# Antibody Fv variants against a cytochrome b5 heme-binding domain protein

The target was a cytochrome b5 heme-binding domain-containing protein from Mesangiospermae.

Target sequence: MCDRSSPLRNTMELTAQQLSQYNGTDPSKPIYVAVKGRVYDVTSGKSFYGPGGPYAMFAGKDASRALAKMSKNDEDISPSLDGLSDKEIGVLNDWENKFQAKYPVVARLLN

Starting Fv, numbered sequentially along each chain: VH: QVQLVQSGAEVKKPGSSVKVSCKASGGTSTNYDIHWVRQAPGQGLEWIGRIYLDGGATNYNQKFKGRATITADKSTSTAYMELSSLRSEDTAVYYCARQEILHPYGSVYWGQGTLVTVSS VL: QIQLTQSPSSLSASVGDRVTITCSASSSKLDIYWYQQKPGKAPKAWIYYTSNLASGVPSRFSGSGSGTDYTLTISSLQPEDFATYYCQQLYSWEPTFGGGTKVEIK

Folding the sequences together gives this model.
Amino acid sequence: MCDRSSPLRNTMELTAQQLSQYNGTDPSKPIYVAVKGRVYDVTSGKSFYGPGGPYAMFAGKDASRALAKMSKNDEDISPSLDGLSDKEIGVLNDWENKFQAKYPVVARLLN
Amino acid sequence: QVQLVQSGAEVKKPGSSVKVSCKASGGTSTNYDIHWVRQAPGQGLEWIGRIYLDGGATNYNQKFKGRATITADKSTSTAYMELSSLRSEDTAVYYCARQEILHPYGSVYWGQGTLVTVSS
Amino acid sequence: QIQLTQSPSSLSASVGDRVTITCSASSSKLDIYWYQQKPGKAPKAWIYYTSNLASGVPSRFSGSGSGTDYTLTISSLQPEDFATYYCQQLYSWEPTFGGGTKVEIK
């Protein structure tokens, strides 16, 4: 049985500035992380992405490059995939699969 | 080459507390979790809680909230687990385990275990 | 809290047999790890993220699964594979373990 429906009509879009509002510092807001152009709601993972957690630096940010490089350095917290090796792209794809498996996509990131 | 070395076996009376240490060596990063897991004789593995070494964030199994306290000293790469109000069913081998957090597969390394015996 | 049910709880098999251990989860979207534990020893990480063998694990071991159902398979059982195997989910608020499967060599 084929799924004929397409959810194209209501995709929320966020700028990086808008995304930054969802960084876990306001407990009334969800926590968002962007990976490869998709914005994930990681609120269910707040022990990792919330303040003091091991991934807190990615909250409200595009973590694509940092995840690919296995880095928490501020310089690597960006959407840029320029100059990444095949191994680094492979790591990013593994992270993307984990995000897809665990968290809902709630928006696209505008560049 | 990462090694986790735990403190030695302990014999405790009911109602007392125990504090087990776990020192990581052979690595240079503090970017990992330390988990505490116990195993009663002939039983399976039971997660107690975790600490993110660098940031200090903790999570506990609800069963142990109020009795377990997990702390760390990142200058010595050492984590501690203290369990209070001990009873005979707390007799177990207590393990620490290190999980890398910036790798999607999260390598996990285990300490040798610390036997804690609670008897009157 | 996510529950992991392993089956069987124990099994006995001959050297050379194919052995399959299952881990069923009460929820989907999990990262499943497997550990091997020999009597008197700490657990060893054996399989990461469903199917990735840890360093030094013999190629006769494999992992698979998706959704709620995961397996560890030993294609040709060897005497050194006598151990208890545990599955674990690692990405929830509260990591949990399966009850273990004891593998005995007949």
């Amino acid at each position: 049985m084929c799924d004929r429906s397409s959810p194209l009509r209501n995709t929320m879009e966020l700028t990086a500035q808008q995304l930054s509002q969802y960084n876990g510092t306001d407990p009334s807001k969800p926590i968002y992380v962007a990976v490869k152009g998709r914005v994930y709601d990681v609120t269910s993972g707040k022990s990792f992405y919330g303040p003091g957690g091991p991934y807190a630096m990615f909250a409200g940010k595009d973590a694509s490059r940092a995840l690919a490089k296995m880095s928490k350095n501020d310089e690597d917290i960006s959407p840029s995939l320029d100059g990444l090796s095949d191994k680094e792209i492979g790591v990013l794809n593994d992270w993307e699969n984990k995000f897809q498996a665990k968290y809902p996509v709630v928006a696209r990131l505008l560049n | 080459q990462v090694q986790l070395v735990q403190s030695g076996a302990e014999v405790k009376k009911p109602g007392s507390s125990v504090k087990v240490s776990c020192k990581a060596s052979g690595g240079t990063s503090t970017n990992y979790d330390i988990h505490w897991v116990r195993q009663a004789p002939g039983q399976g593995l039971e997660w107690i809680g975790r600490i993110y070494l660098d940031g200090g964030a903790t999570n506990y199994n609800q069963k142990f909230k109020g009795r377990a306290t997990i702390t760390a000293d990142k200058s010595t790469s050492t984590a501690y687990m203290e369990l209070s109000s001990l009873r005979s069913e707390d007799t177990a081998v207590y393990y620490c385990a290190r999980q890398e957090i910036l790798h999607p597969y999260g390598s996990v390394y285990w300490g040798q275990g610390t036997l804690v015996t609670v008897s009157s | 809290q996510i529950q992991l049910t392993q089956s069987p709880s124990s099994l006995s098999a001959s050297v050379g047999d194919r052995v399959t251990i299952t881990c069923s989860a009460s929820s989907s979207k999990l990262d499943i790890y497997w550990y091997q534990q020999k009597p008197g020893k700490a657990p060893k990480a054996w399989i990461y993220y469903t199917s990735n063998l840890a360093s030094g694990v013999p190629s006769r071991f494999s992992g698979s699964g998706s959704g709620t159902d995961y397996t560890l398979t030993i294609s040709s059982l060897q005497p050194e594979d006598f151990a208890t195997y545990y599955c674990q989910q690692l990405y929830s608020w509260e990591p949990t373990f399966g009850g273990g499967t004891k593998v005995e060599i007949k």

Binding was never measured; all structures and effects described here were computed by a prediction model.

## 1. Heavy L102->V

The mutation heavy L102->V, in CDR-H3, was predicted to impair binding. The leucine had rested against target Y55 and F58, whereas the valine variant could not be placed reliably on the target. A shorter, beta-branched side chain probably could not reach as far into this aromatic surface. The starting Fv remained the parent sequence.

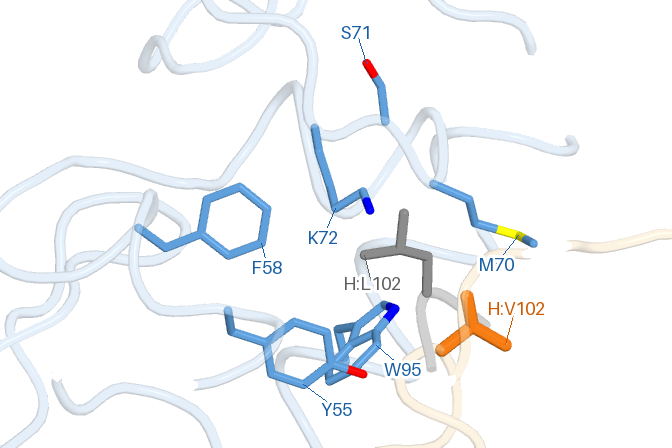
Heavy L102->V near target Y55, F58 and W95, with the old side chain in gray, the new one in orange and target residues in blue. Dashes in these pictures mark polar contacts in a single prediction; the text follows the consensus of the predictions, so the two can differ.

## 2. Heavy Y105->N

Heavy Y105->N, also in CDR-H3, ranked lower than the parent sequence and was dropped. The tyrosine had formed a hydrogen bond with D94 on a target helix. Asparagine can also donate hydrogen bonds but may have been too short to span the gap, although the modelled complex was too uncertain to confirm this.

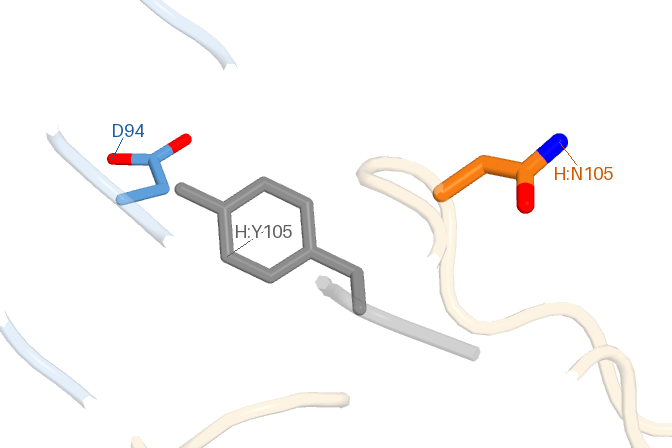
Heavy Y105->N beside target D94, with the variant superimposed on the pose of the parent sequence.

## 3. Heavy I101->L / light W93->E

Predicted affinity rose sharply with heavy I101->L / light W93->E. In CDR-H3, leucine preserved the isoleucine's packing against target P54 and Y55 and its backbone hydrogen bond to Y55. In CDR-L3, the tryptophan had only grazed target S44 and G45, while glutamate formed a hydrogen bond with target S47. Heavy L102 also exchanged its packing on target Y55 for a backbone hydrogen bond to target W95.

A carboxylate may suit this polar patch better than a bulky indole, and leucine may have let CDR-H3 settle differently, but the two effects were not separated. Both mutations were carried forward.

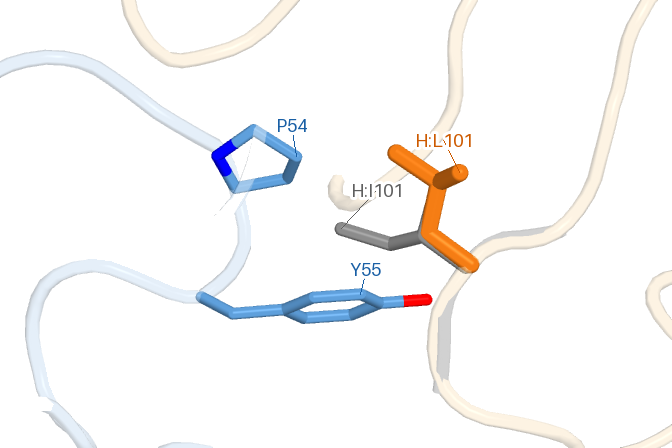
Heavy I101->L with target P54 and Y55.

## 4. Heavy D54->E / heavy A57->P

The calculation favored the CDR-H2 pair heavy D54->E / heavy A57->P. Glutamate maintained the aspartate's salt bridge to target K72, and proline, like alanine, only brushed target G52. Nearby, heavy N31 gained packing against target P54. The longer acid may have reached the lysine more comfortably, and proline may have stiffened its loop, though this variant could not apportion the gain. It became the parent sequence.

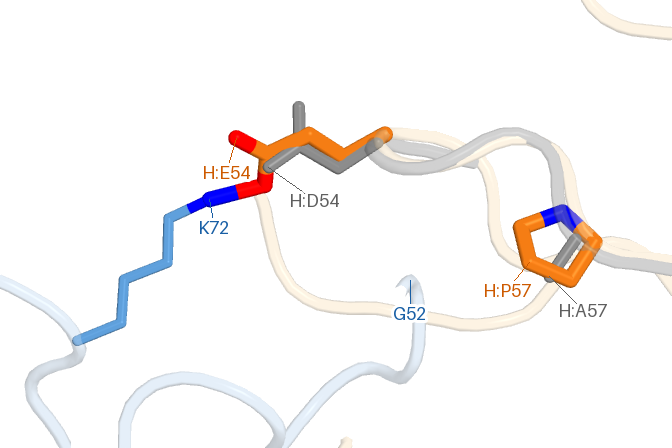
Heavy D54->E / heavy A57->P with target G52 and K72.

## 5. Heavy D33->F

Heavy D33->F, in CDR-H1, was predicted to improve binding. The aspartate had made no lasting contact with the target, whereas phenylalanine lay against target F48 and P54. The likely benefit was the replacement of an unused charge with a ring that could cover nonpolar surface. The mutation was added to the parent sequence.

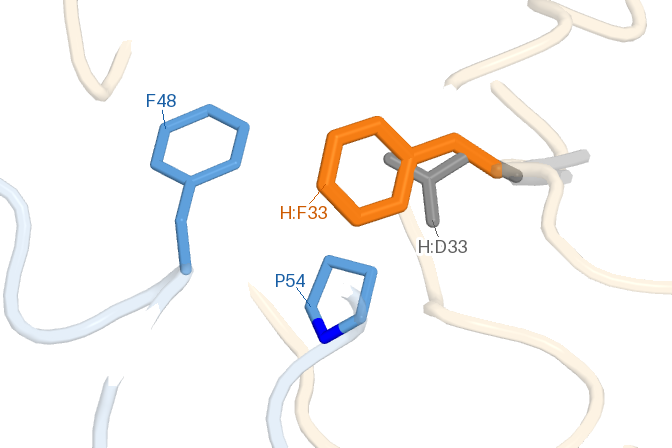
Heavy D33->F with target F48 and P54.

## 6. Heavy H103->T / light Y91->H

Predicted affinity was essentially unchanged by heavy H103->T / light Y91->H. In CDR-H3, the histidine's packing on target M70 gave way to faint threonine contacts with target M70 and W95. In CDR-L3, the tyrosine had leaned on target K102, while its replacement only skimmed target S44.

Heavy L102 gained packing and a backbone hydrogen bond with target Y55, and heavy Y105 reached target V91. These gains may have offset the contacts that heavy T30 and N31 lost at target K72 and P54. Neither mutation was kept.

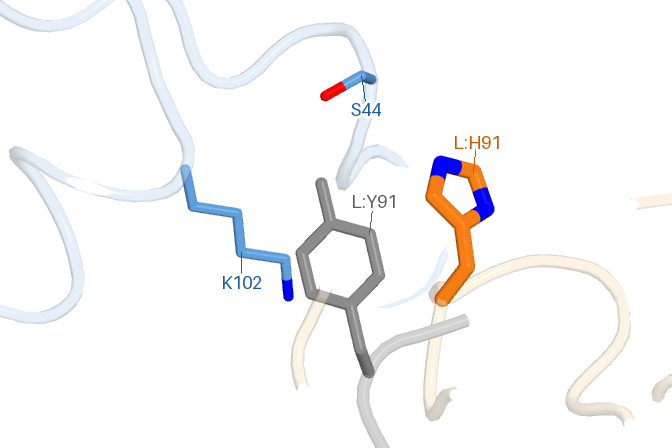
Light Y91->H with target S44 and K102.

## 7. Heavy E54->D / light Y91->H

The variant heavy E54->D / light Y91->H ranked lower and was set aside. Aspartate still paired with target K72, but the histidine made only marginal contact with target K102, where tyrosine had packed. Heavy L102 also lost its backbone hydrogen bond to target W95. From this variant alone, either mutation could have been responsible.

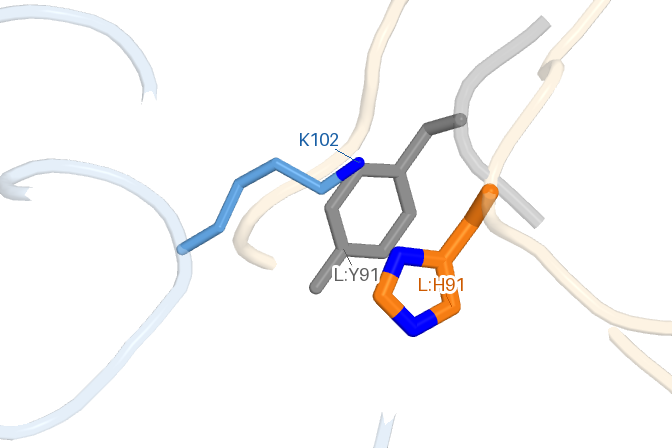
Light Y91->H, from the double variant, with target K102.

## 8. Light Y91->H

On its own, light Y91->H ranked level with the parent sequence, which was retained. Histidine lay against target K102 as tyrosine had, suggesting that either flat ring could support the lysine side chain. By comparison, the decline in variant 7 pointed to heavy E54->D, even though the shorter acid had kept its salt bridge.

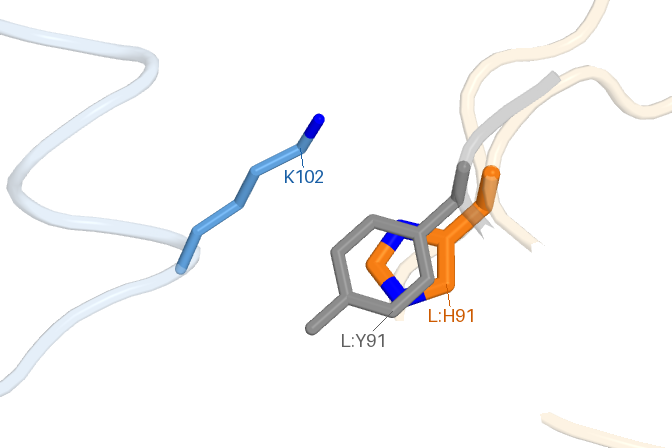
Light Y91->H with target K102.

## 9. Heavy G55->N

Heavy G55->N, in CDR-H2, was disfavored by the calculation and was not adopted. Glycine had scarcely touched target G52, while asparagine formed a hydrogen bond to the backbone of that residue. The contacts therefore did not explain the result, and an added hydrogen bond was no guarantee of higher predicted affinity.

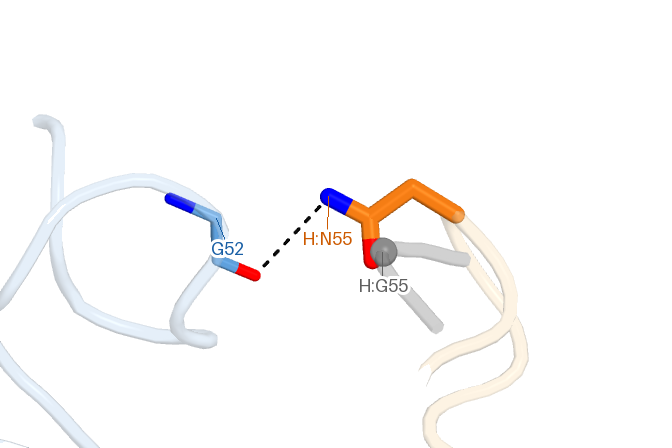
Heavy G55->N with target G52.

## 10. Heavy L102->M

Heavy L102->M had no appreciable effect on predicted binding. Methionine occupied the leucine's place against target F58, M70 and S71, although the backbone hydrogen bond to target W95 disappeared. Together with the valine result, this suggested that the site needed a hydrophobic side chain of sufficient length, with some latitude in shape. Leucine stayed in the parent sequence.

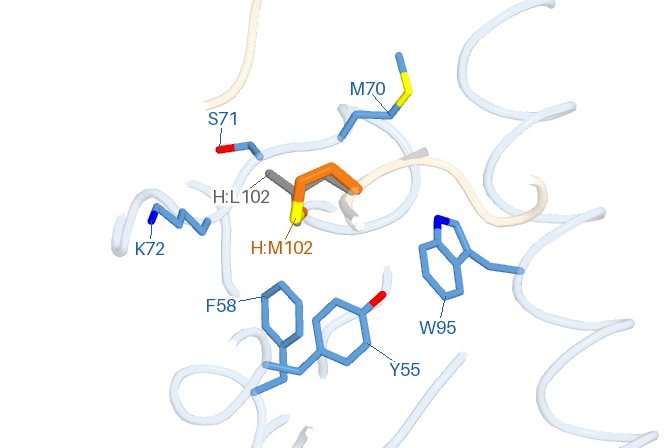
Heavy L102->M among target F58, M70, S71 and W95.

## 11. Light Y49->L

The calculation was indifferent to light Y49->L, in CDR-L2. The tyrosine had lain along target K98, whereas leucine made no persistent contact. That packing apparently contributed little, perhaps because light D31 and heavy P104 also engaged the same lysine. The mutation was not carried forward.

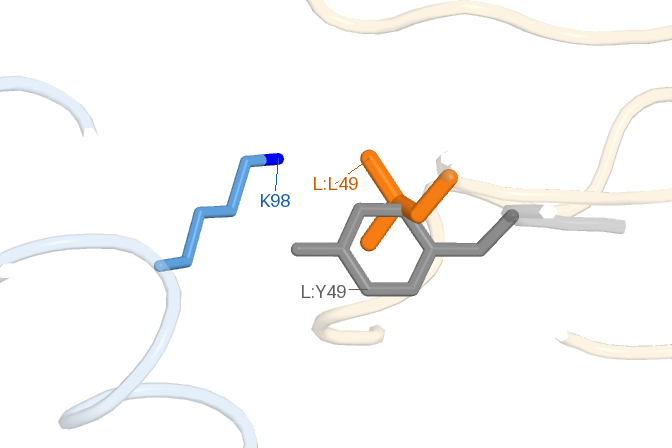
Light Y49->L with target K98.

## 12. Heavy G55->N / heavy H103->T

Heavy G55->N / heavy H103->T ranked about the same as the parent sequence and did not replace it. Here asparagine, like glycine, only grazed target G52. Threonine traded the histidine's packing on target M70 for glancing contacts with target Y55, M70 and W95.

As in variant 6, heavy L102 engaged target Y55, while heavy T30 and N31 lost contacts at target K72 and P54. Light Y91 also gained a hydrogen bond to target S44. This rearrangement may have absorbed the penalty seen with heavy G55->N alone.

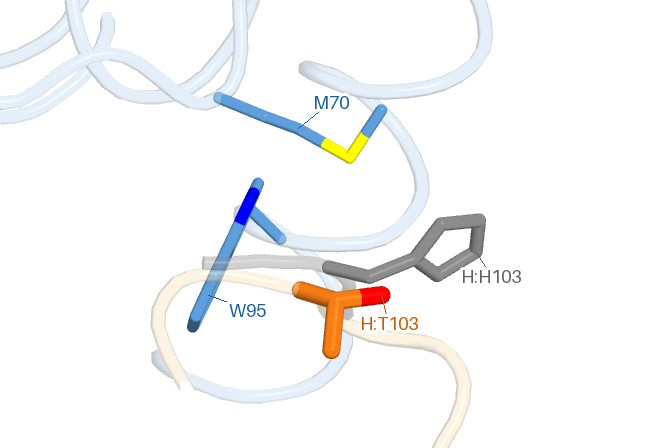
Heavy H103->T with target M70 and W95.

## 13. Heavy N31->D

Predicted affinity fell steeply with heavy N31->D, in CDR-H1, and the variant was discarded. Asparagine had packed against target P54 and K72 and formed a hydrogen bond with the P54 backbone. Aspartate, which lacks the amide donor, instead made a salt bridge with target K72.

Heavy T30 and E54 both lost their bonds to that lysine, and the backbone hydrogen bond to target Y55 passed from heavy L101 to heavy L102. The new charge appeared to compete with the lysine's existing partners while giving up the contact with target P54.

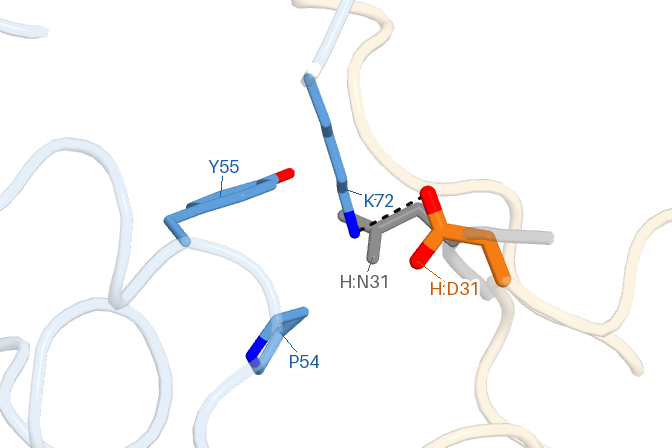
Heavy N31->D with target P54, Y55 and K72.

## 14. Heavy E54->D / heavy H103->T

Combining heavy E54->D / heavy H103->T decreased predicted affinity, so the parent sequence stood. The salt bridge to target K72 persisted, and threonine again sat loosely near target Y55, M70 and W95 instead of packing on M70. Hydrogen bonds from heavy T30, N31 and L101 were lost, while heavy L102 gained contact with target Y55 and light E93 packed against target S47. Because the threonine had been tolerated in variants 6 and 12, the shorter acid was the likelier cause, in agreement with variant 7.

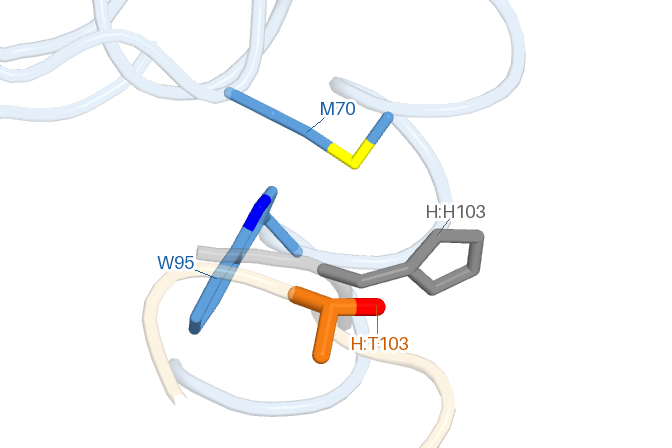
Heavy H103->T beside target M70 and W95.

## 15. Heavy N31->Y / light K29->I

Heavy N31->Y / light K29->I was strongly disfavored by the calculation. Tyrosine still lay against target K72 but lost the asparagine's packing and hydrogen bond at target P54. In CDR-L1, isoleucine gave up the lysine's slight contact with target A101. Light D31 lost its salt bridge to target K102 and heavy T30 and L102 lost hydrogen bonds, although light L30 and Y91 made new contacts with target K98 and K102, respectively.

The mutations were not separated, but the parallel with variant 13 suggested that packing between heavy position 31 and target P54 mattered. Neither was retained.

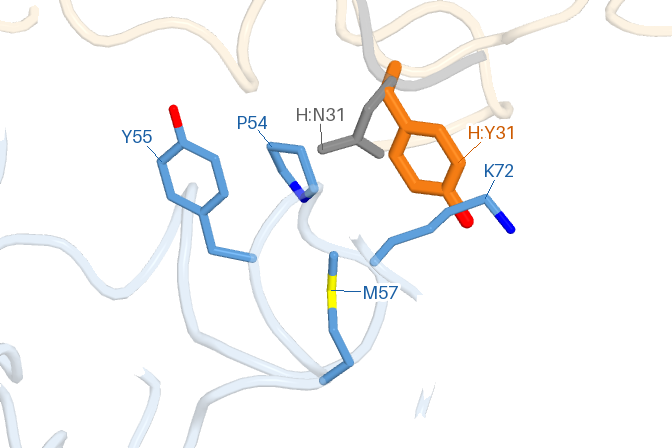
Heavy N31->Y with target P54, Y55, M57 and K72.

## 16. Heavy L101->F / heavy Y105->H

The CDR-H3 variant heavy L101->F / heavy Y105->H ranked far lower and was rejected. Leucine had fitted against target P54 and Y55, and tyrosine had both packed on and hydrogen-bonded to target D94. No dependable binding geometry emerged for the variant. Phenylalanine may have been too bulky for the target loop, or histidine too short to reach the aspartate, but neither explanation could be singled out.

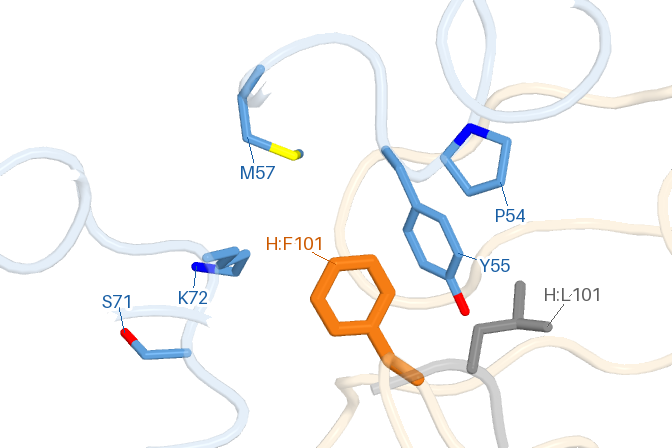
Heavy L101->F near target P54, Y55, M57, S71 and K72.

## 17. Heavy L102->M / heavy P104->I

Heavy L102->M / heavy P104->I was predicted to impair binding and was not kept. Methionine covered target F58, M70 and S71 as leucine had and added target Y55, but lacked the backbone hydrogen bond to target W95. Isoleucine preserved the proline's contacts with target D94 and W95, yet lost target V91 and the backbone hydrogen bond to target K98. Heavy T30 and N31 also released target K72.

Since methionine alone had been neutral, the decline pointed to heavy P104->I. The proline ring probably held CDR-H3 in a shape that matched the target helix.

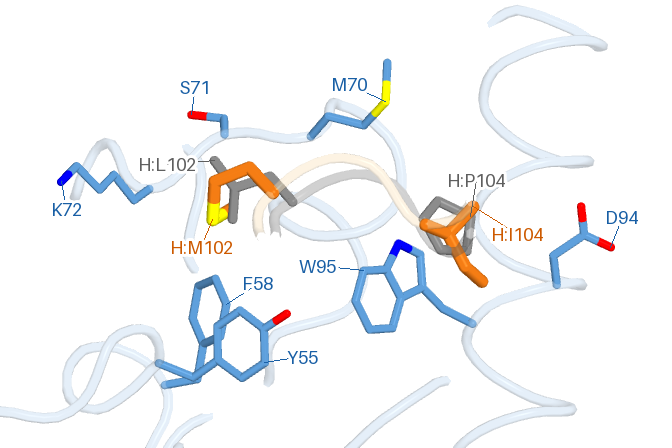
Heavy L102->M / heavy P104->I with target Y55, F58, M70, D94 and W95.

## Final sequence and preferences of the target

Variant 5 was the best design and ranked far higher than the starting Fv. It carried heavy D33->F / D54->E / A57->P / I101->L and light W93->E, and its interface was predicted with confidence.

Final sequence: VH: QVQLVQSGAEVKKPGSSVKVSCKASGGTSTNYFIHWVRQAPGQGLEWIGRIYLEGGPTNYNQKFKGRATITADKSTSTAYMELSSLRSEDTAVYYCARQELLHPYGSVYWGQGTLVTVSS VL: QIQLTQSPSSLSASVGDRVTITCSASSSKLDIYWYQQKPGKAPKAWIYYTSNLASGVPSRFSGSGSGTDYTLTISSLQPEDFATYYCQQLYSEEPTFGGGTKVEIK

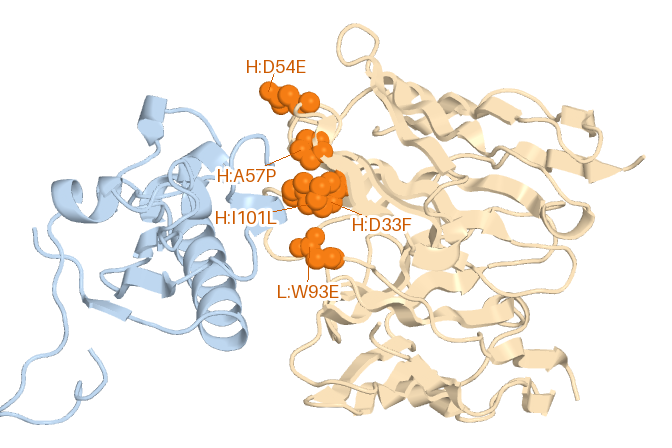
The final complex, with the target in pale blue, the Fv in pale orange and side chains that differ from the start as orange spheres.

The predictions favored a binder that covered the target's nonpolar surface with well-fitted hydrophobic side chains. These were phenylalanine at heavy 33 against target F48 and P54, leucine or methionine at heavy 102 against target F58 and M70, and proline at heavy 104 against target V91 and W95. Tyrosine was preferred at heavy 105, facing target D94. Leucine at heavy 101, on target P54 and Y55, and glutamate at light 93, on target S47, were favored as a pair.

Around target P54 and K72, the calculation preferred a neutral amide at heavy 31 and glutamate over aspartate at heavy 54. Light D31 supplied an acid for target K98 and K102 but was never varied, and heavy P57 was not assessed alone. Light 49 and light 91 tolerated the substitutions tried, as did heavy 103 in some combinations.

The predictions argued against valine at heavy 102, asparagine at heavy 105, isoleucine at heavy 104 and, as a lone change, asparagine in place of heavy G55. The largest predicted losses came with a competing acid at heavy 31 and with the double variants that placed an aromatic ring at heavy 31 or heavy 101.